Researcher: The target is the FimD/PapC C-terminal domain-containing protein from Escherichia coli.

Target sequence: VNVGNKAIITLIQKNGEPVQFGSVVTLDSENSINSSIVADQGQVYMSGLPEEDTLIAQWGEEASQKCKTNYKLQNKTAKFSELTLQCQ

Starting binder sequence: QYTEEQRILLFIFRQAYRMLERLLAESGDSEEFSEKDKKTLRILFRTLVDFLEDYSDEYPSLRRELKGFLKKDDFSKKDIEYAARILARFLLQ

Predicted starting complex, target first:
Amino acid sequence: VNVGNKAIITLIQKNGEPVQFGSVVTLDSENSINSSIVADQGQVYMSGLPEEDTLIAQWGEEASQKCKTNYKLQNKTAKFSELTLQCQ
Amino acid sequence: QYTEEQRILLFIFRQAYRMLERLLAESGDSEEFSEKDKKTLRILFRTLVDFLEDYSDEYPSLRRELKGFLKKDDFSKKDIEYAARILARFLLQ
């Protein structure tokens, strides 16, 4: 059951650099109509998150301008989470 | 001092303000925003409105103002300057 979890997520690319400012982040699941925008230092606020899913960050149309990361929320009782994930 | 929800709210609005300021700085003298920038603005305003609707009883005027931006197909520089002023005023409270 999706419970609408909220998180501030820091997305770091494989090369160690944060995902660039202005990138669009979506969920890979059927609920992918939700989207958000990466701000400073790879940070993005997401809401309506299921307990686990795949995030897709995109800053262009080419395959090299996208990355993905899986997440799993660890504290099921917390309404807000803070995560740092490597986006590949 | 702040609740976790208040911290998240301030983060979201501060980041939104920085995005608006960046878009204004990047536009230079142009009066029109690119299609990419308009998509960014629509997502941004949707995010703000959705968050406020979860916690909206405290900020009905702010929510109403931001919902107005969701109805727009295009954004002028004046629209974005006004949005930035709304967010800045909120953040200074």

Modeller: Every structure here is predicted, and every binding outcome is computed from those structures rather than measured.

Researcher: The first variant is Arg18→Asp, in the binder's helix 1. The arginine forms a salt bridge with target Asp40. What happens when the charge is reversed?

Modeller: Computed binding stays about the same, so the starting design remains the current lead. The aspartate puts a negative charge near target Asp40, which would normally be unfavorable. Its lack of effect suggests that this salt bridge contributes little.

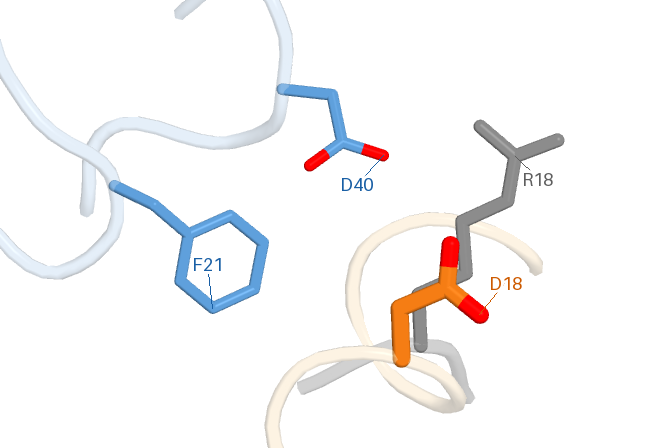
Arg18→Asp beside target Phe21 and Asp40, with the old side chain in gray, the new one in orange and target residues in blue. Only one of the repeated predictions is pictured each time, with dashes for its possible hydrogen bonds; the description keeps to bonds found in a majority of the models.

Researcher: What about Glu5→Gln in helix 1 with Ile43→Glu in helix 2? Binder Glu5 pairs with target Lys79 and touches Phe80, while binder Ile43 lies against the target's Ser35, Ser36 and Ile37.

Modeller: Computed binding goes down. The binder cannot be placed reliably, so there are no new contacts to describe. Losing a salt bridge could hurt, as could pressing a charge against the target strand, but this variant cannot separate the two.

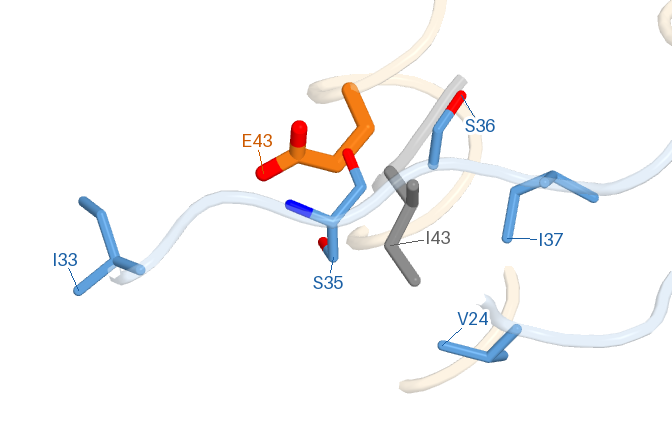
Ile43→Glu with target Val24, Ser35, Ser36 and Ile37.

Researcher: Lys39→Phe changes a helix 2 residue that has no consistent contact with the target. How does it fare?

Modeller: There is no real change in computed binding, and the swap is not kept. The phenylalanine reaches target Val24, but a nonpolar contact at that spot apparently adds little.

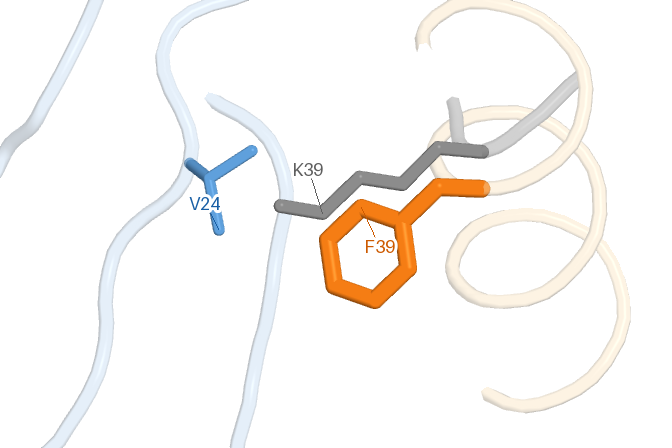
Lys39→Phe near target Val24.

Researcher: Another variant combines Thr47→Ile in helix 2 with Ala88→Lys in helix 4. The threonine only grazes target Ser35, Ser36 and Tyr45, and the alanine makes no lasting target contact.

Modeller: Computed binding goes up, and both swaps enter the current lead. Binder Ile47 rests against target Ser36 and Tyr45, although binder Ile8 loses touch with the target's own Ile8. Binder Lys88 finds no regular partner on the target. A nonpolar side chain fitting against the tyrosine ring is the likelier explanation, but neither swap is isolated here.

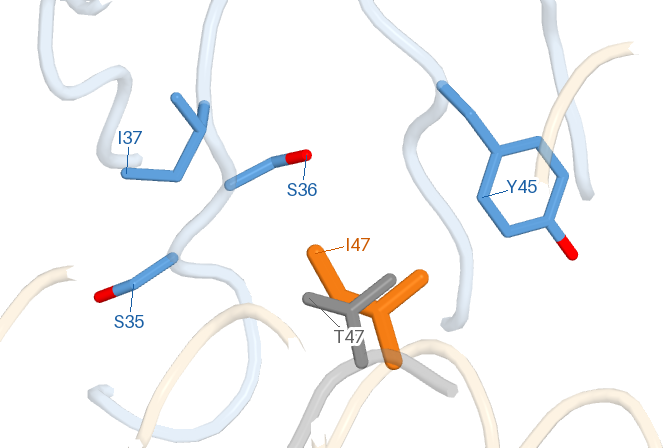
Thr47→Ile with target Ser35, Ser36, Ile37 and Tyr45.

Researcher: How about Arg22→Ile in helix 1 plus Asp54→Tyr in helix 2? The arginine leans on target Phe21, in a loop, and the aspartate forms a salt bridge with target Lys6.

Modeller: With that pair, computed binding goes down, so both are dropped. The isoleucine still touches target Phe21, and the tyrosine lies against target Lys6 without pairing with its charge. Binder Glu4 also loses target Phe80, and binder Gln15 loses its packing against target Asp40. The cost may come from either swap or from these indirect changes.

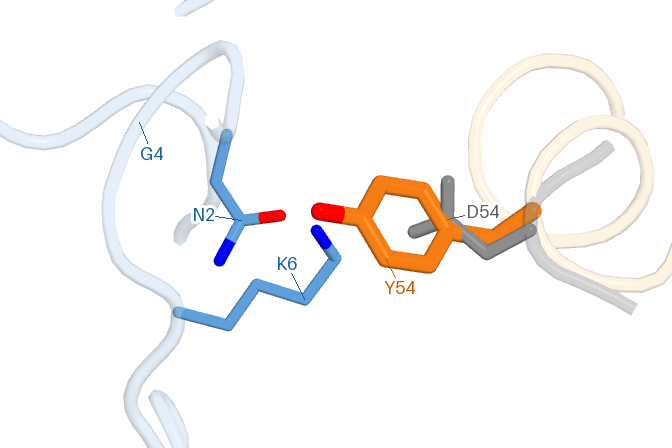
Asp54→Tyr near target Asn2, Gly4 and Lys6.

Researcher: Ile8→Leu, in binder helix 1, moves a branch of the side chain without changing its size. In the current lead, this isoleucine touches target Tyr45 and Phe80.

Modeller: Computed binding goes up, and the leucine is carried forward. It contacts target Ile8, Tyr45 and Phe80. Nearby, binder Glu4 and Glu5 settle against target Lys79, and Glu4 gains a hydrogen bond to that residue's backbone. Packing is lost between binder Phe51 and target Tyr45, and between binder Gln15 and target Asp40. Leucine's shape probably suits this hydrophobic patch, letting the start of the helix sit better against the target loop.

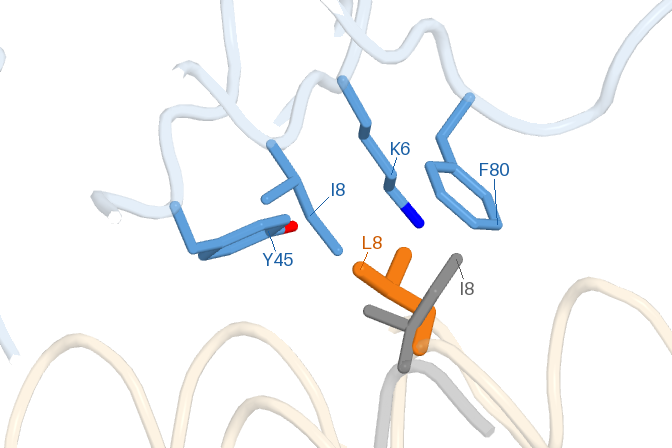
Binder Ile8→Leu among target Lys6, Ile8, Tyr45 and Phe80.

Researcher: What does Lys77→Phe do? This lysine is in binder helix 4 and has no stable contact with the target.

Modeller: Computed binding is essentially unchanged, and the current lead stands. The phenylalanine does not engage the target either, which probably explains the result.

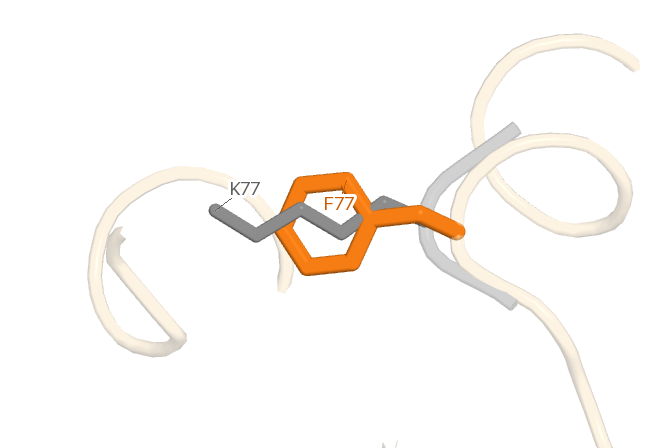
Lys77→Phe, with no target residue close enough to be drawn.

Researcher: Take Asp50→Thr with Asp54→Glu, both in helix 2. In the current lead, binder Asp50 hydrogen-bonds through its backbone to target Asn2, and binder Asp54 both touches and hydrogen-bonds to that same asparagine.

Modeller: Computed binding holds about level, so neither swap stays. The threonine has no persistent target contact, while the glutamate forms a salt bridge with target Lys6. Binder Arg46 also gains a hydrogen bond to the backbone of target Ser35. This looks like an even trade of polar contacts.

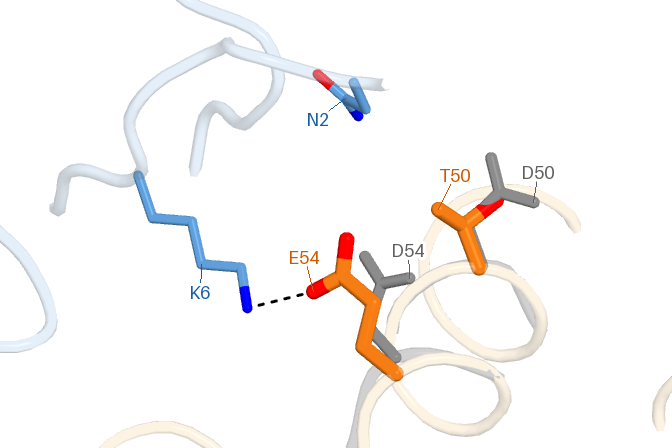
Asp50→Thr and Asp54→Glu with target Asn2 and Lys6.

Researcher: And Met19→Ile, in helix 1? The methionine sits against target Phe21 and Ile37.

Modeller: Here computed binding goes up, making this variant the current lead. The isoleucine keeps both contacts and adds target Ala39. A compact, branched side chain may fill this nonpolar patch more snugly than flexible methionine, with less freedom to lose on binding.

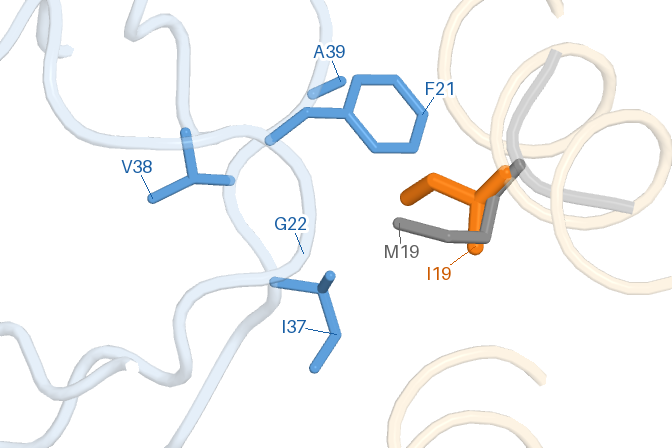
Met19→Ile with target Phe21, Ile37, Val38 and Ala39.

Researcher: Phe11→Asn and Ile12→Met change neighbors in helix 1. The phenylalanine contacts target Ile8 and Gln43, and the isoleucine contacts target Tyr45. What follows?

Modeller: Computed binding goes down, and the pair is set aside. The asparagine hydrogen-bonds to target Gln43 and Tyr45, while the methionine touches that tyrosine and bonds to it through its own backbone. The whole binder shifts. Its Leu8 trades packing against target Tyr45 for a backbone hydrogen bond, its Gln15 gains packing against target Asp40, and its Glu4 leaves target Lys79 to lie near the like-charged Glu82. The added hydrogen bonds seem not to repay the lost nonpolar packing, though either swap could be responsible.

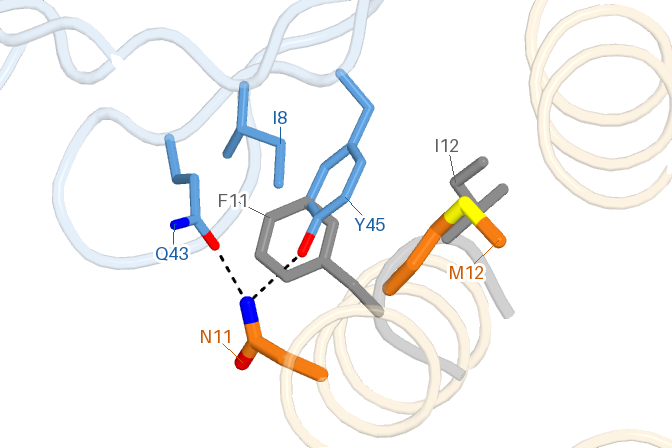
Phe11→Asn and Ile12→Met with target Ile8, Gln43 and Tyr45.

Researcher: Ile47→Val removes one carbon from the helix 2 residue that rests on target Ser36 and Tyr45. Does that matter?

Modeller: Computed binding hardly moves, and isoleucine stays in the current lead. Valine keeps both contacts, and binder Ile43 now also reaches target Val24. A slightly smaller branched, nonpolar side chain appears to do the same job.

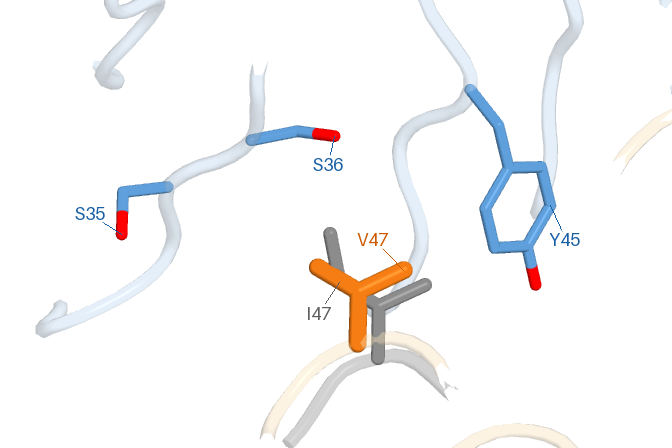
Ile47→Val beside target Ser35, Ser36 and Tyr45.

Researcher: Leu8→Ile restores the starting residue at that position in helix 1. The leucine touches target Ile8, Tyr45 and Phe80.

Modeller: Computed binding goes down, so leucine is retained. Isoleucine touches those same target residues, but binder Glu4 and Glu5 lose their packing against target Lys79, and the hydrogen bond to its backbone disappears. This supports the idea that leucine's advantage lies in how it seats the helix, since merely reaching the patch is not enough.

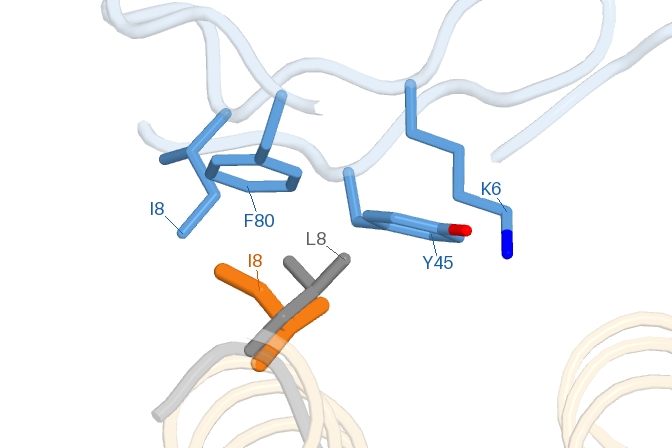
Binder Leu8→Ile among target Lys6, Ile8, Tyr45 and Phe80.

Researcher: What comes of Gln15→Arg, in helix 1? The glutamine lies against target Ala39 and hydrogen-bonds to the backbone of target Asp40.

Modeller: Computed binding is much as before, and the swap is not adopted. The arginine still touches target Ala39 but hydrogen-bonds to target Gln43 instead, while binder Arg18 loses contact with target Phe21. One hydrogen bond seems to substitute for the other.

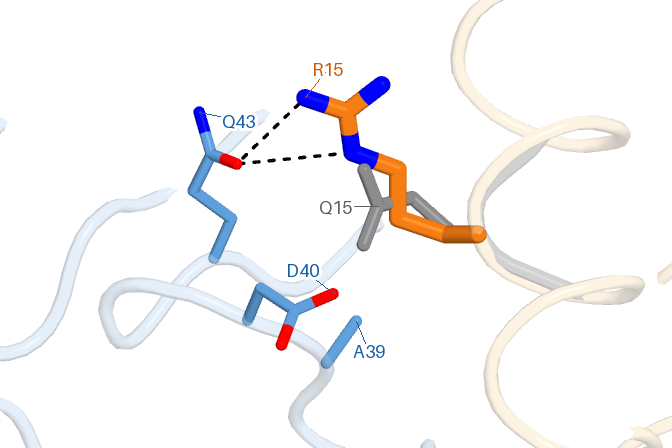
Gln15→Arg with target Ala39, Asp40 and Gln43.

Researcher: Ile43→Ser changes the helix 2 residue lying along target Ser35, Ser36 and Ile37. What is the result?

Modeller: Computed binding goes down, and the current lead keeps its isoleucine. Serine only brushes target Ser35, so it is probably too small and polar to cover this strand. That makes the earlier Ile43→Glu a plausible contributor to its pair's decline, without clearing Glu5→Gln.

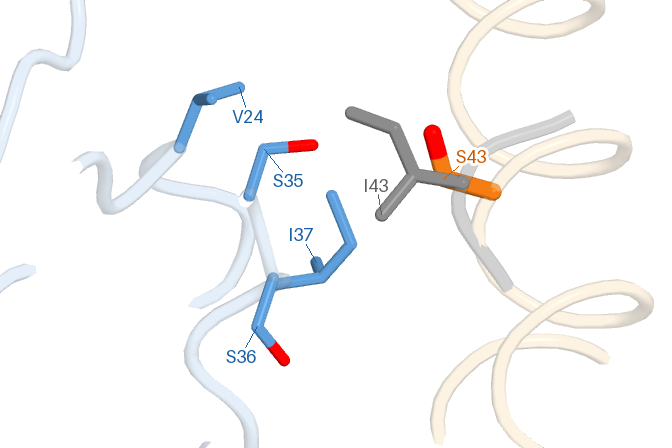
Ile43→Ser with target Val24, Ser35, Ser36 and Ile37.

Researcher: Ile47→Tyr puts an aromatic ring in helix 2, where the isoleucine meets target Ser36 and Tyr45.

Modeller: For this variant computed binding goes down, so it is discarded. The tyrosine touches the same target residues, and the contacts alone do not explain the drop. Since valine is tolerated, the site may simply prefer a compact side chain to a bulky ring.

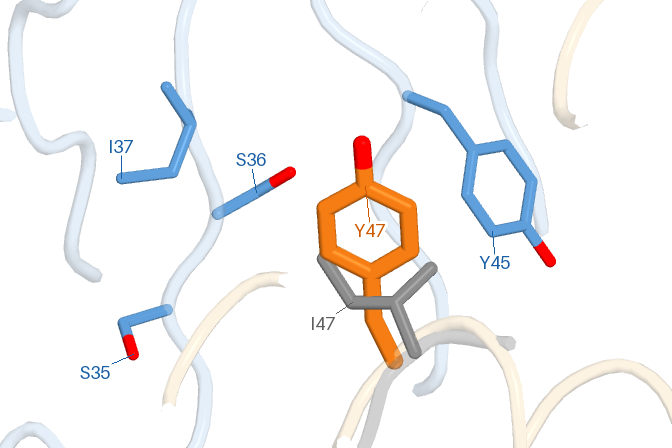
Ile47→Tyr beside target Ser35, Ser36, Ile37 and Tyr45.

Researcher: What about Leu8→Glu, replacing the helix 1 leucine that contacts target Ile8, Tyr45 and Phe80?

Modeller: Computed binding goes down sharply, and leucine stays. Of those partners, the glutamate keeps only Phe80. Binder Glu4 and Glu5 lose their packing against target Lys79, along with the hydrogen bond to its backbone, although binder Phe51 regains target Tyr45. A carboxylate is costly to take out of water, so it likely suits this hydrophobic patch poorly and unsettles the neighboring contacts too.

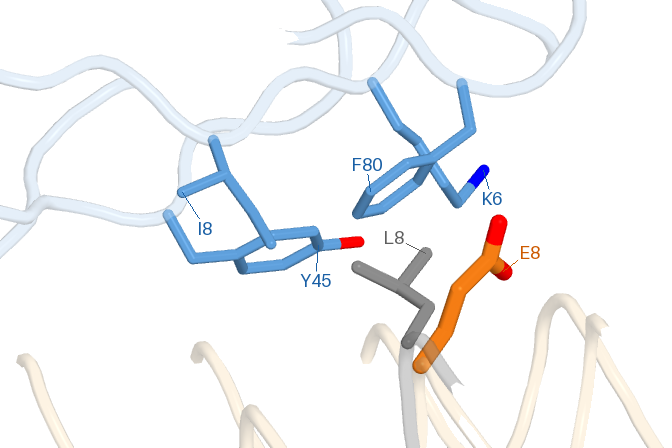
Binder Leu8→Glu among target Lys6, Ile8, Tyr45 and Phe80.

Researcher: Consider Glu4→Arg with Ile19→Gln, both in helix 1. The glutamate touches target Lys79 and hydrogen-bonds to its backbone, while the isoleucine contacts target Phe21, Ile37 and Ala39.

Modeller: Computed binding goes down, and neither swap is kept. The arginine lies against target Phe80 instead of Lys79, which binder Glu5 also stops touching. The glutamine keeps target Phe21 and Ile37, loses Ala39 and hydrogen-bonds to the backbone of Val38. Binder Leu44 gains contact with target Ile37. Either the lost hold on the loop or a polar amide in a nonpolar patch could account for the decline.

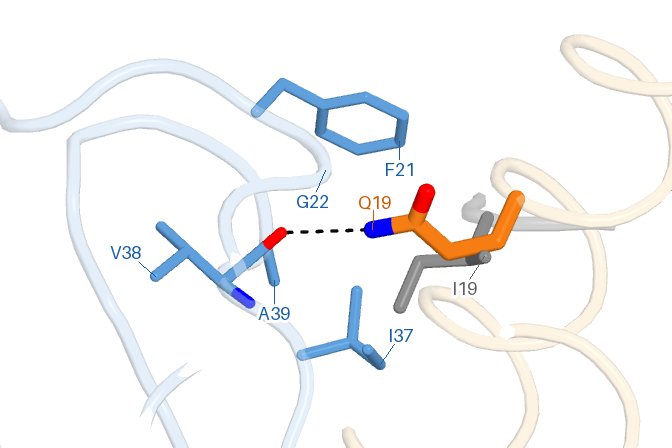
Ile19→Gln with target Phe21, Ile37, Val38 and Ala39.

Researcher: Which design comes out best overall?

Modeller: The current lead, carrying Ile8→Leu, Met19→Ile, Thr47→Ile and Ala88→Lys. Compared with the starting design, its computed binding goes up by a large margin, and its interface is predicted with confidence.

Final binder sequence: QYTEEQRLLLFIFRQAYRILERLLAESGDSEEFSEKDKKTLRILFRILVDFLEDYSDEYPSLRRELKGFLKKDDFSKKDIEYAARILKRFLLQ

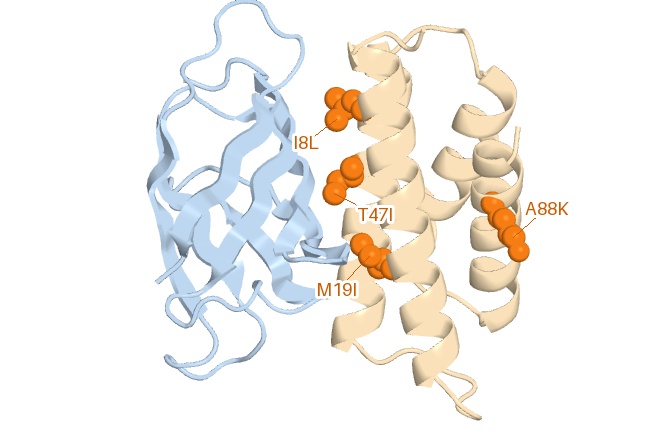
The whole final complex, with the target in pale blue, the binder in pale orange and side chains that differ from the start as orange spheres.

Researcher: So what does this target want from a binder?

Modeller: The predictions favor well-fitted nonpolar side chains on helices 1 and 2. At binder position 8, leucine is preferred to isoleucine against target Ile8, Tyr45 and Phe80. At position 19, isoleucine is preferred to methionine against target Phe21, Ile37 and Ala39. Position 43 favors isoleucine along the target strand from Ser35 to Ile37, and position 47 takes isoleucine or valine beside target Ser36 and Tyr45.

They also favor keeping binder Phe11 and Ile12 against the target's strands, and binder Glu4 and Glu5 by target Lys79, though that evidence comes from paired swaps and indirect changes. Binder positions 15, 18, 39 and 77 tolerate the swaps tried without gaining from them, as does the pairing of threonine at 50 with glutamate at 54.

Above all, the predictions argue against a negative charge at binder position 8. They also disfavor a small polar residue at 43 and a bulky ring at 47. More tentatively, they discourage trading nonpolar packing for hydrogen bonds at 11 and 19.